# Helices Against a Hydratase: What One Patch Asks of a Small Binder

## The starting design and how it sits

The target is a bacterial protein of the enoyl-CoA hydratase/carnithine racemase family, whose best-known members add water to a double bond during fatty acid breakdown.

Target sequence: MVAKGNKMENVTTRISTDKQTSGYWRVTLNHPPINTVDDQMYDEIFDLVEAIEAEPSLKVVTFESANPDFFLAHYGVGESTSRFGKPRWIEAATRLAQSSVLSIAVIRGRTRGGGSEFALACDLRFASREKAVFGQPEVGFGLIAGGGALARLPLLVGRSRAIEIALGGDDFDAEMAEKYGWINRAIPDAELDGLVANFVRRILSFDSQALNATKAILNQSGLPTQIALQSTQATFGGLLRSPAALQKMTKSRERGLGTAGEFELDLGRQIADL

The binder is a 67-residue miniprotein made of three helices.

Starting design: GITLKELRRMIEFALEHYDFSEKAREQLRELLEKVNNSDDEDDVADLMAELREILAEADKEWDRENR

Computed backbone of the complex, before any changes:
């Protein structure tokens, strides 16, 4: 832990929040080398959601990555205790989606597994056409997507495309993700920040009561049940301890899982060879 | 198939990264010793079956404690 000026900098801190205005927070995700989602990041997300709920003037939060190649690589099994911080992730994701605050994932780079599940918990996904990559590769590791993708994807893309995504495990570029309805827009990279800034300004200009009521009504038909979300975490835990998953995790670690290399950059193709 | 070397690495990875009871950890350490002392790849099937039993029992213990 290193002190800097009048604040303590925790060298393991995963999330930073820039409170741009009273109505808008810009959140940066930063876990070197590839933005792996670990238990600490889940705990920090939980704390952020509580802070969001405690701020009555807040209208919109954007999430972005400090890493140009990875929005969020995936859940880091070998970097954590093998648990999603128990059920706190499911609680955090549920509260974020139900909150009166509009959440926007602004995506450049790879967004996979538990990282994709974080993006799915946000209300909106705007992505760089050239740089964003999406995937749910968990079956290639002998696992399932345990953090909400199996409940959320069918609501966005329909059952058949959700099966292709979750059972195929392959990477999708931003244009295909947009075509499927997985994300809202694939935007030319040079225009992404400007489009997001204009959208945020538009939201900030609107009445909070109208925004809140609109989101609450839309949520009545578009959110998964808490029980469905929690049951997938139990299934994930059991599979994680299976011999098949253990073998796949061990091989993956040897191939470069968790490092900033070709295995992680090209993960969708790489899992077919485990 | 799985080699003795691969089986060793699987057990080592599990001991380092998974949250097992002390009972399960001791069983895994004992199995790792058997794997380290084997020089015959024909042993792999029996050693792998033992690993499956240890992991299945550990999973049942986890379920009882977390349900």

Every structure and every binding effect described here was computed, not measured; plausible as they look, they are predictions only.

In the starting model, the binder's helices 1 and 3 lie against a helical patch of the target. On helix 1, Arg9 forms a salt bridge with the target's Glu254, Met10, Phe13 and Ala14 cover its Leu246, and His17 reaches Gly78. Just after that helix, Tyr18 packs on the target's Leu240, Arg241 and Leu246 and hydrogen-bonds to the backbone of Leu240. On helix 3, Arg52 and Leu55 rest on Pro243, Asp59 pairs with Arg241, and Trp62 lies over Arg83 and Arg241. Near the front end, Ile2 sits on Gln247. Helix 2 stays out of the interface.

## Two charged contacts

Round 1 was Arg9Tyr. The binder's Arg9 packed on the target's Glu254 and formed a salt bridge with it. Scored against the starting design, the variant was predicted to bind about equally well, so the start remained the running best. Tyr9 lay on Thr250 and Glu254 instead. Its aromatic surface may have made up for the lost charge pairing.

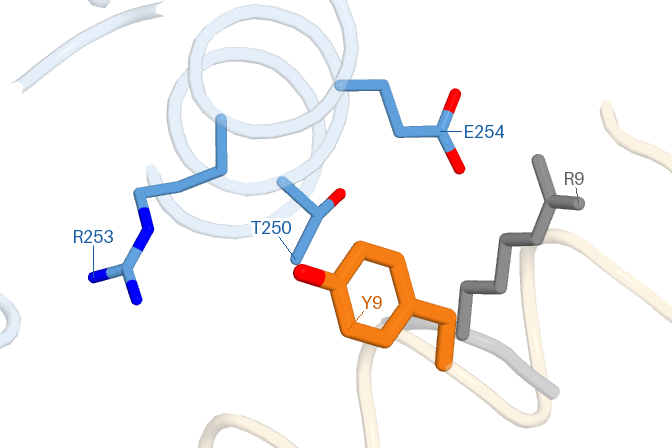
Close-up of Arg9Tyr, with the old side chain in gray, the new one in orange and the target's Thr250, Arg253 and Glu254 in blue. The close-ups each come from a single predicted structure, whose polar contacts are dashed; some don't hold up in repeat predictions, and the text doesn't count them.

Round 2 was Asp59Asn, on helix 3, where the binder's Asp59 held a salt bridge with the target's Arg241. The modelled complex seemed to be a stronger binder, and Asp59Asn was carried forward as the new running best. Asn59 still packed on Arg241, without the charge pairing, and Tyr18 gained contact with the target's Val77. Losing a salt bridge would not normally suggest a gain, and the contacts don't explain this one.

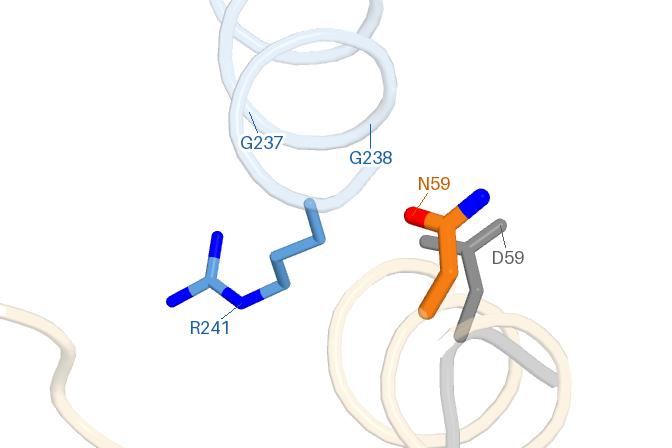
Close-up of Asp59Asn with the target's Gly237, Gly238 and Arg241.

## The greasy middle

Round 3 joined Phe13Tyr/Arg52Leu. Phe13, midway along helix 1, packed on the target's Leu246, Met249, Thr250 and Arg253, while Arg52 on helix 3 packed on Pro243. Predicted affinity: a large loss, and the running best stayed put. The model could no longer place either new side chain with confidence. Tyr13 brings a polar hydroxyl to a largely greasy contact, which may have hurt, but the pair can't be untangled.

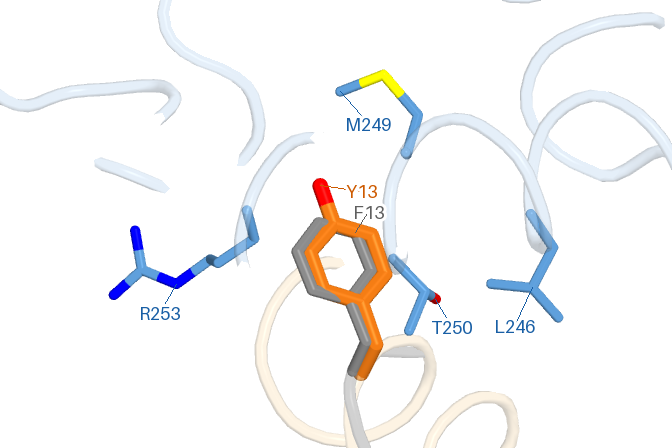
Close-up of Phe13Tyr with the target's Leu246, Met249, Thr250 and Arg253.

Round 4 joined Glu16Phe/Leu55Tyr. Glu16, on helix 1, had no lasting contact with the target; Leu55, on helix 3, packed on Pro243. This pair looked strongly damaging to predicted binding and was not kept. Again neither new residue settled into a trustworthy position. One possibility is that the bulkier Tyr55 fits poorly against Pro243, though Phe16 could equally be to blame.

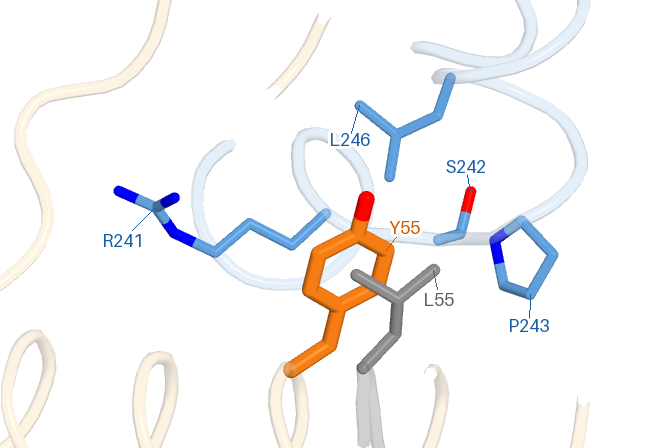
Close-up of Leu55Tyr with the target's Arg241, Ser242, Pro243 and Leu246.

## Tyr18 and its neighbours

Round 5 was Tyr18Trp. In the running best, the binder's Tyr18 packed on the target's Val77, Leu240, Arg241 and Leu246, and its side chain hydrogen-bonded to the backbone of Leu240. The tryptophan variant was judged worse in predicted binding, and the running best held. Trp18 kept Val77, Leu240 and Arg241 but lost Leu246 and the hydrogen bond, while Asn66 picked up contact with the target's Lys86. The missing hydrogen bond is a likely part of the cost.

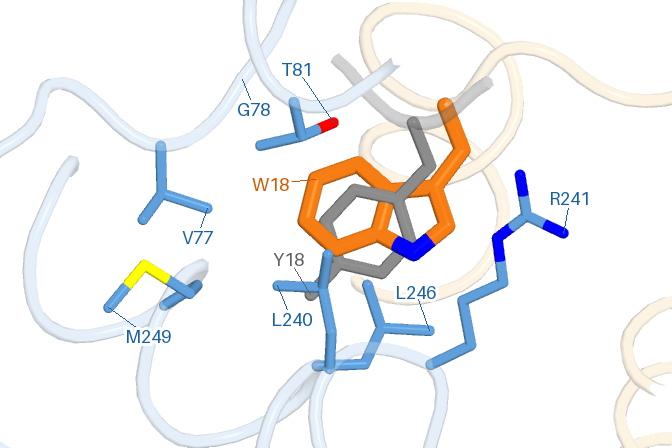
Close-up of Tyr18Trp with the target's Val77, Gly78, Thr81, Leu240, Arg241, Leu246 and Met249.

Round 6 was Leu55Gln, a single change to the leucine resting on the target's Pro243. Modelled with the target, the variant was seemingly a weaker binder, and it was dropped. Gln55 had no reliable placement. A polar side chain is probably a poor partner for the greasy surface of a proline.

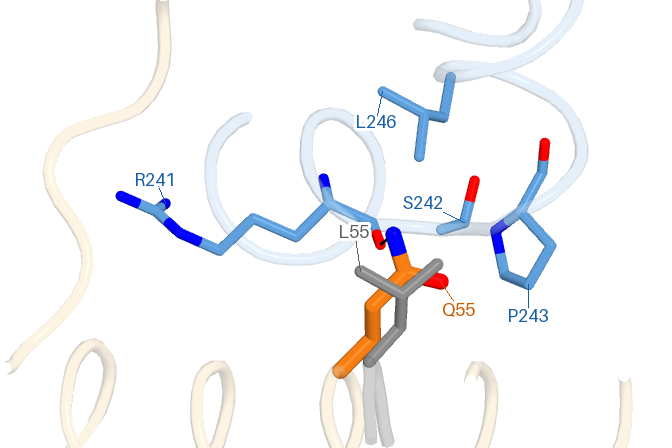
Close-up of Leu55Gln with the target's Arg241, Ser242, Pro243 and Leu246.

Round 7 was Tyr18Phe, which keeps the ring of Tyr18 and removes only its hydroxyl. Predicted affinity fell, and the running best was unchanged. Phe18 still packed on the target's Leu240 and Leu246, but contact with Val77 and Arg241 went, along with the hydrogen bond to Leu240's backbone. Phenylalanine has no hydroxyl to make that bond, which probably accounts for some of the loss.

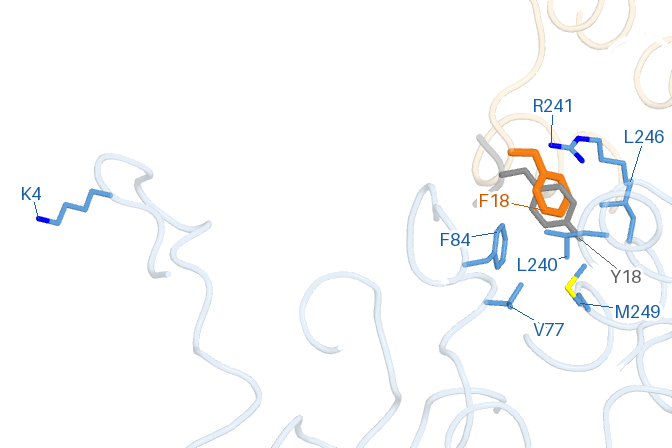
Close-up of Tyr18Phe with the target's Lys4, Val77, Phe84, Leu240, Arg241, Leu246 and Met249.

Round 8 joined His17Leu/Tyr18Phe. In the running best, His17 at the end of helix 1 only brushed the target's Val77, Gly78 and Arg253; Tyr18 had the contacts described above. The pair didn't noticeably move predicted binding, and it was not carried forward. Leu17 grazed Val77 and Gly78, and Phe18 kept only Leu240. Since Tyr18Phe alone had been predicted worse, Leu17 may have offset that loss, though its faint contacts don't show how.

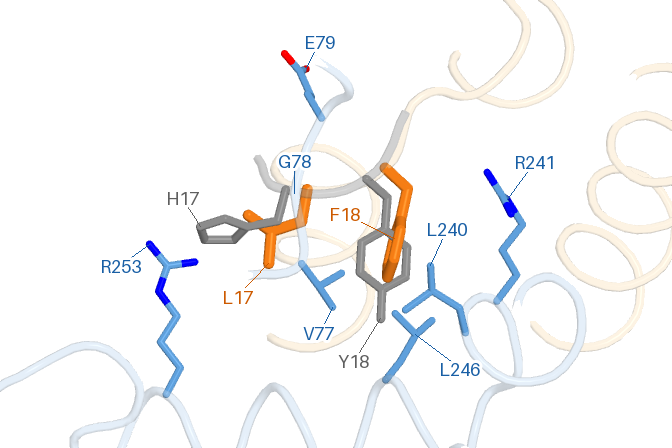
Close-up of His17Leu/Tyr18Phe with the target's Val77, Gly78, Glu79, Leu240, Arg241, Leu246 and Arg253.

## Along helix 1 and helix 3

Round 9 joined Arg9Ser/His17Tyr, replacing the arginine paired with the target's Glu254 and the lightly touching histidine. The double variant was judged better in predicted binding and became the running best. Ser9 hydrogen-bonded to Glu254, and Tyr17 packed on Gly78 and Arg253. Elsewhere, Leu55 reached the target's Leu246 and Asn66 hydrogen-bonded to Lys86. Tyr17's larger aromatic surface is a reasonable explanation, but the round doesn't separate it from Ser9.

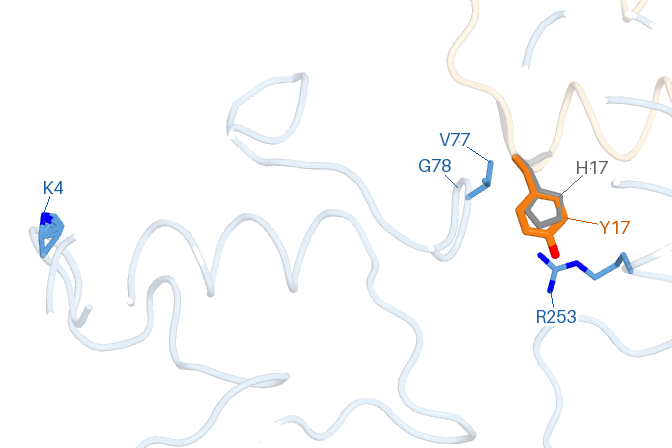
Close-up of His17Tyr with the target's Lys4, Val77, Gly78 and Arg253.

Round 10 was Trp62Phe, on helix 3. Trp62 packed on the target's Gly237 and Arg241. The variant seemed a weaker binder in the model, so Trp62 stayed. Phe62 touched the same two residues, so the contacts alone don't separate the two. Phenylalanine's smaller ring probably covers less of the surface.

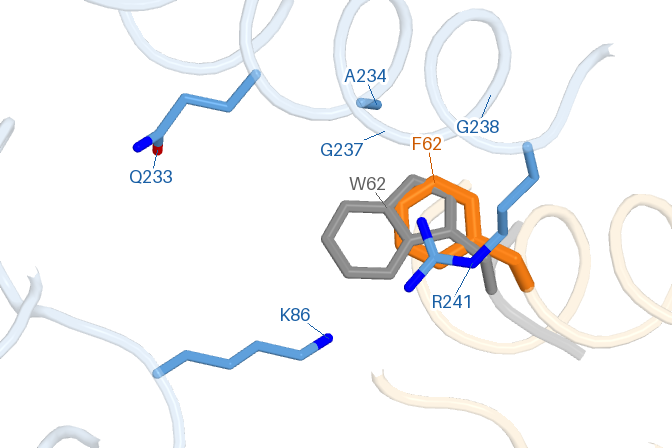
Close-up of Trp62Phe with the target's Lys86, Gln233, Ala234, Gly237, Gly238 and Arg241.

Round 11 joined Ile2Val/Tyr17His. Ile2 packed on the target's Gln247, and Tyr17 on Gly78 and Arg253. Predicted affinity dropped, and the running best was kept. Val2 only skimmed Gln247. His17 packed on Gly78 and hydrogen-bonded to Arg253, while Leu55 lost Leu246. Both new side chains are smaller than the ones they replaced, which may matter, but the round can't divide the loss between them.

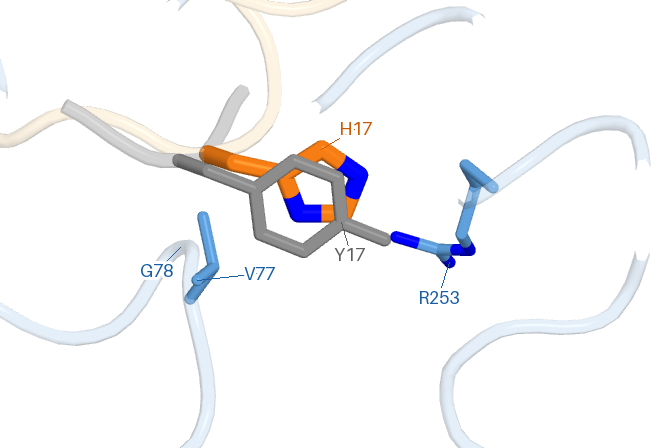
Close-up of Tyr17His with the target's Val77, Gly78 and Arg253.

Round 12 joined Met48Leu/Ala58Trp, both on helix 3. Met48 lightly touched the target's Pro243, and Ala58 did the same to Arg241. The pair appeared to impair predicted binding severely and was set aside. Leu48 touched Pro243 as lightly as before, while Trp58 packed on Arg241. Asn59 also gained a hydrogen bond to Arg241 and Asp63 a salt bridge with it, but Leu55 lost Leu246. More contacts at Arg241 came with a much poorer prediction, and the contacts don't say why.

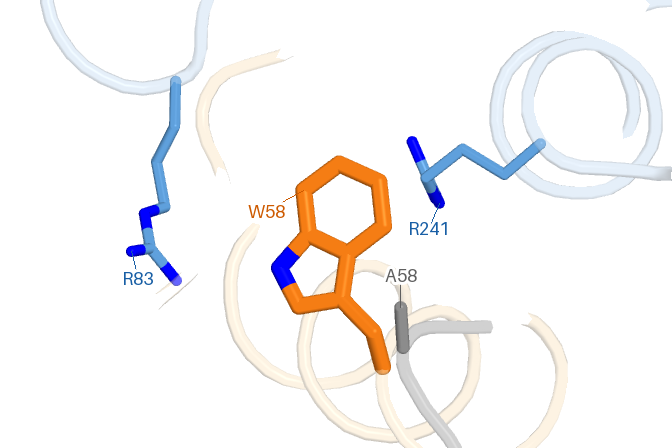
Close-up of Ala58Trp with the target's Arg83 and Arg241.

Round 13 joined Phe13Thr/Tyr18Phe. Phe13 packed on the target's Leu246, Met249, Thr250 and Arg253; Tyr18 packed on Val77, Leu240 and Leu246 and hydrogen-bonded to Leu240's backbone. This variant was judged worse in predicted binding and went no further. Thr13 kept Leu246 and hydrogen-bonded to Thr250 and Arg253. Phe18 packed on Leu240, Leu246 and Met249 but lost its hydrogen bond. Ser9's bond to Glu254 and Leu55's contact with Leu246 also vanished. Thr13's smaller greasy surface may have contributed, alongside the change at 18.

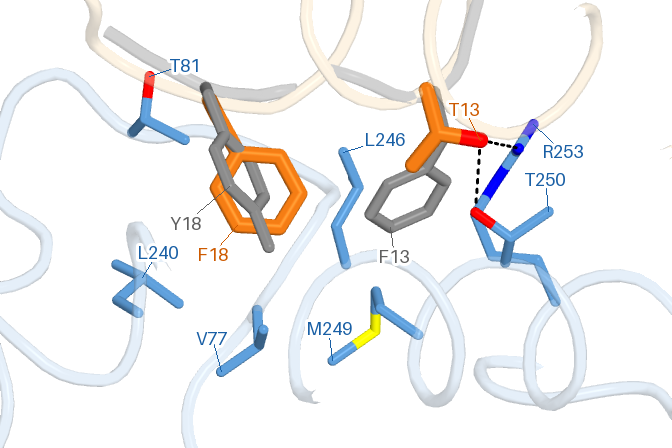
Close-up of Phe13Thr/Tyr18Phe with the target's Val77, Thr81, Leu240, Leu246, Met249, Thr250 and Arg253.

## The loop, the ends and helix 2

Round 14 was Asp19Pro, in the loop after helix 1, where Asp19 made slight contact with the target's Arg241. In the model the variant seemed a stronger binder, and it became the running best. Pro19 touched Arg241 just as lightly, while Phe13 lost Leu246 and Tyr18 lost Val77. The contacts don't explain the gain; proline's stiffness may help hold the loop in shape.

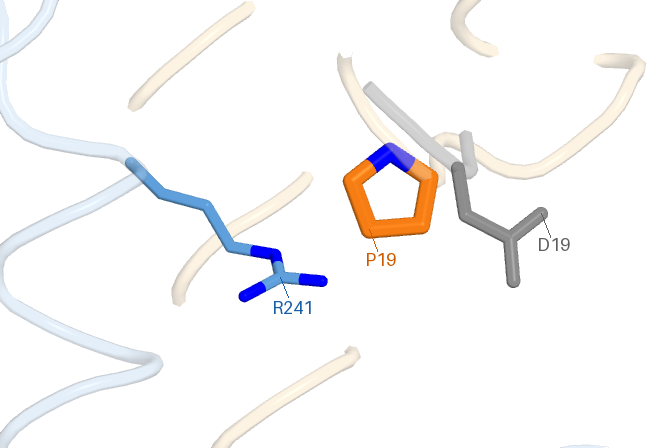
Close-up of Asp19Pro with the target's Arg241.

Round 15 was Ile2Val, this time alone. In the new running best, Ile2 touched the target's Gln247 only lightly. Predicted affinity showed a large loss, and Ile2 was retained. Val2 made the same light contact, while Tyr18 regained Val77 and Phe20 packed on Arg241. Valine is slightly smaller, but nothing in the contacts accounts for so large a drop.

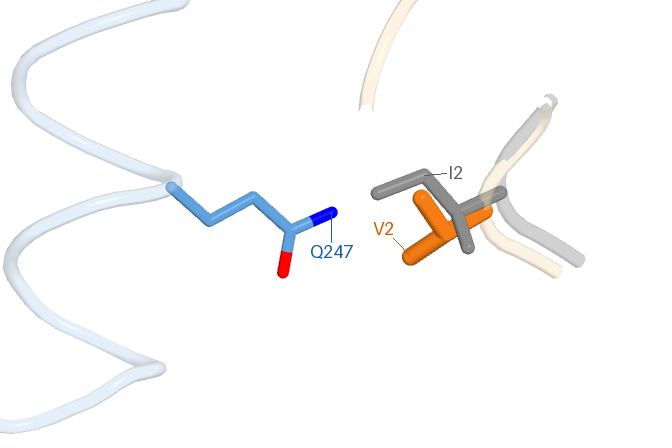
Close-up of Ile2Val with the target's Gln247.

Round 16 was Arg67Met, at the binder's last residue, which had no lasting contact with the target. It looked strongly harmful to predicted binding and was rejected. Met67 touched nothing steadily either. Elsewhere, Phe13 gained Leu246, Tyr18 gained Arg241 and Asn59 gained a hydrogen bond to Arg241. Against that, Met10 lost Thr250, Leu55 lost Leu246 and Trp62 lost a hydrogen bond to the backbone of Ala234. The change removes a positive charge, but how that would matter is unclear.

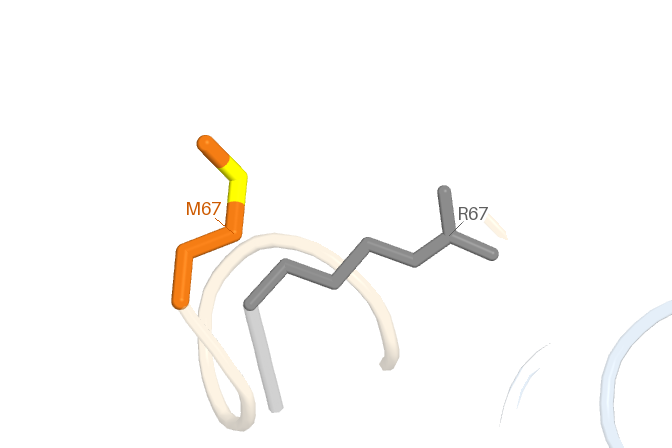
Close-up of Arg67Met, with the old binder laid onto the new pose and no target residue close enough to be drawn.

Round 17 was Glu33Ala, on helix 2, where Glu33 had no lasting contact with the target. The variant was judged far worse in predicted binding, and the running best stood. Ala33 made no steady contact either, so the interface offers no explanation. An effect on the binder's own fold is possible.

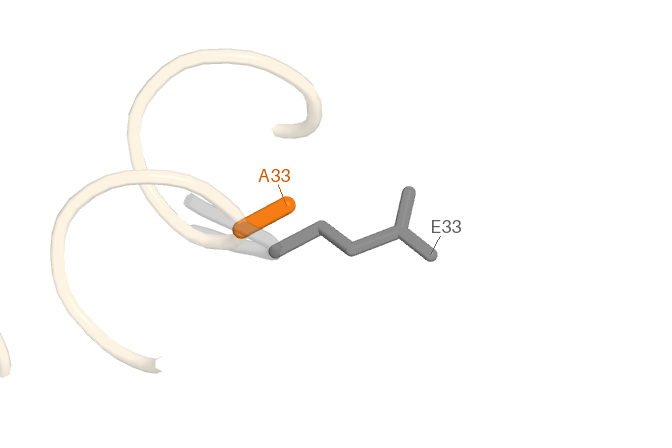
Close-up of Glu33Ala, with no target residue close enough to be drawn.

## The best design

The overall best is the Round 14 design, which carries Arg9Ser, His17Tyr, Asp19Pro and Asp59Asn. It is predicted to bind far better than the start.

Best design: GITLKELRSMIEFALEYYPFSEKAREQLRELLEKVNNSDDEDDVADLMAELREILAEANKEWDRENR

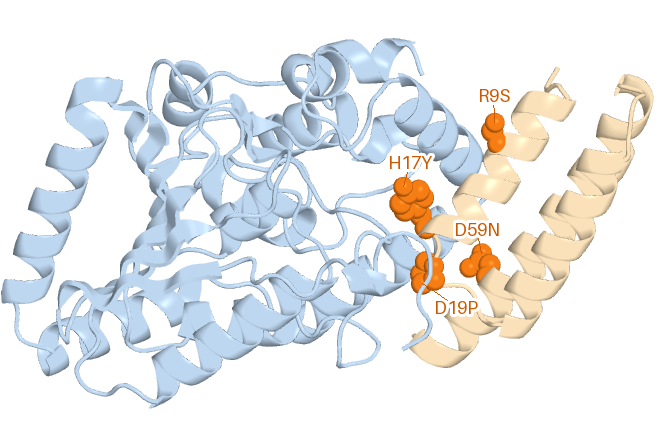
The whole complex, with the target in pale blue, the binder in pale orange and the side chains that differ from the start as orange spheres.

## What this target wants from a binder

The predictions favor two helices laid on the target's patch from Ala234 to Glu254, with greasy and aromatic side chains doing most of the work. At position 55, leucine suits Pro243 and Leu246: glutamine alone was predicted worse, and tyrosine fared badly in a pair. Position 18 favors tyrosine, which combines a ring with a hydrogen bond to Leu240's backbone; phenylalanine and tryptophan each scored worse alone. Position 62 favors the broad ring of tryptophan over phenylalanine.

Other lessons are less certain. Phenylalanine looks best at 13 and tyrosine at 17, but their replacements were tried only in pairs. Arg52 also rests on Pro243, and its one replacement came in a pair too.

Charge pairing seems less valuable here than it looks. Asparagine was preferred to aspartate opposite Arg241, and Arg9's salt bridge with Glu254 could be given up for tyrosine without a predicted loss, or for serine as part of a better pair. Crowding more contacts onto Arg241 didn't guarantee a gain.

Finally, the predictions advise care away from the main contacts. Proline was favored at 19, while Ile2, Glu33 and Arg67 are best left alone, even though their contacts are slight or absent and the reasons remain open.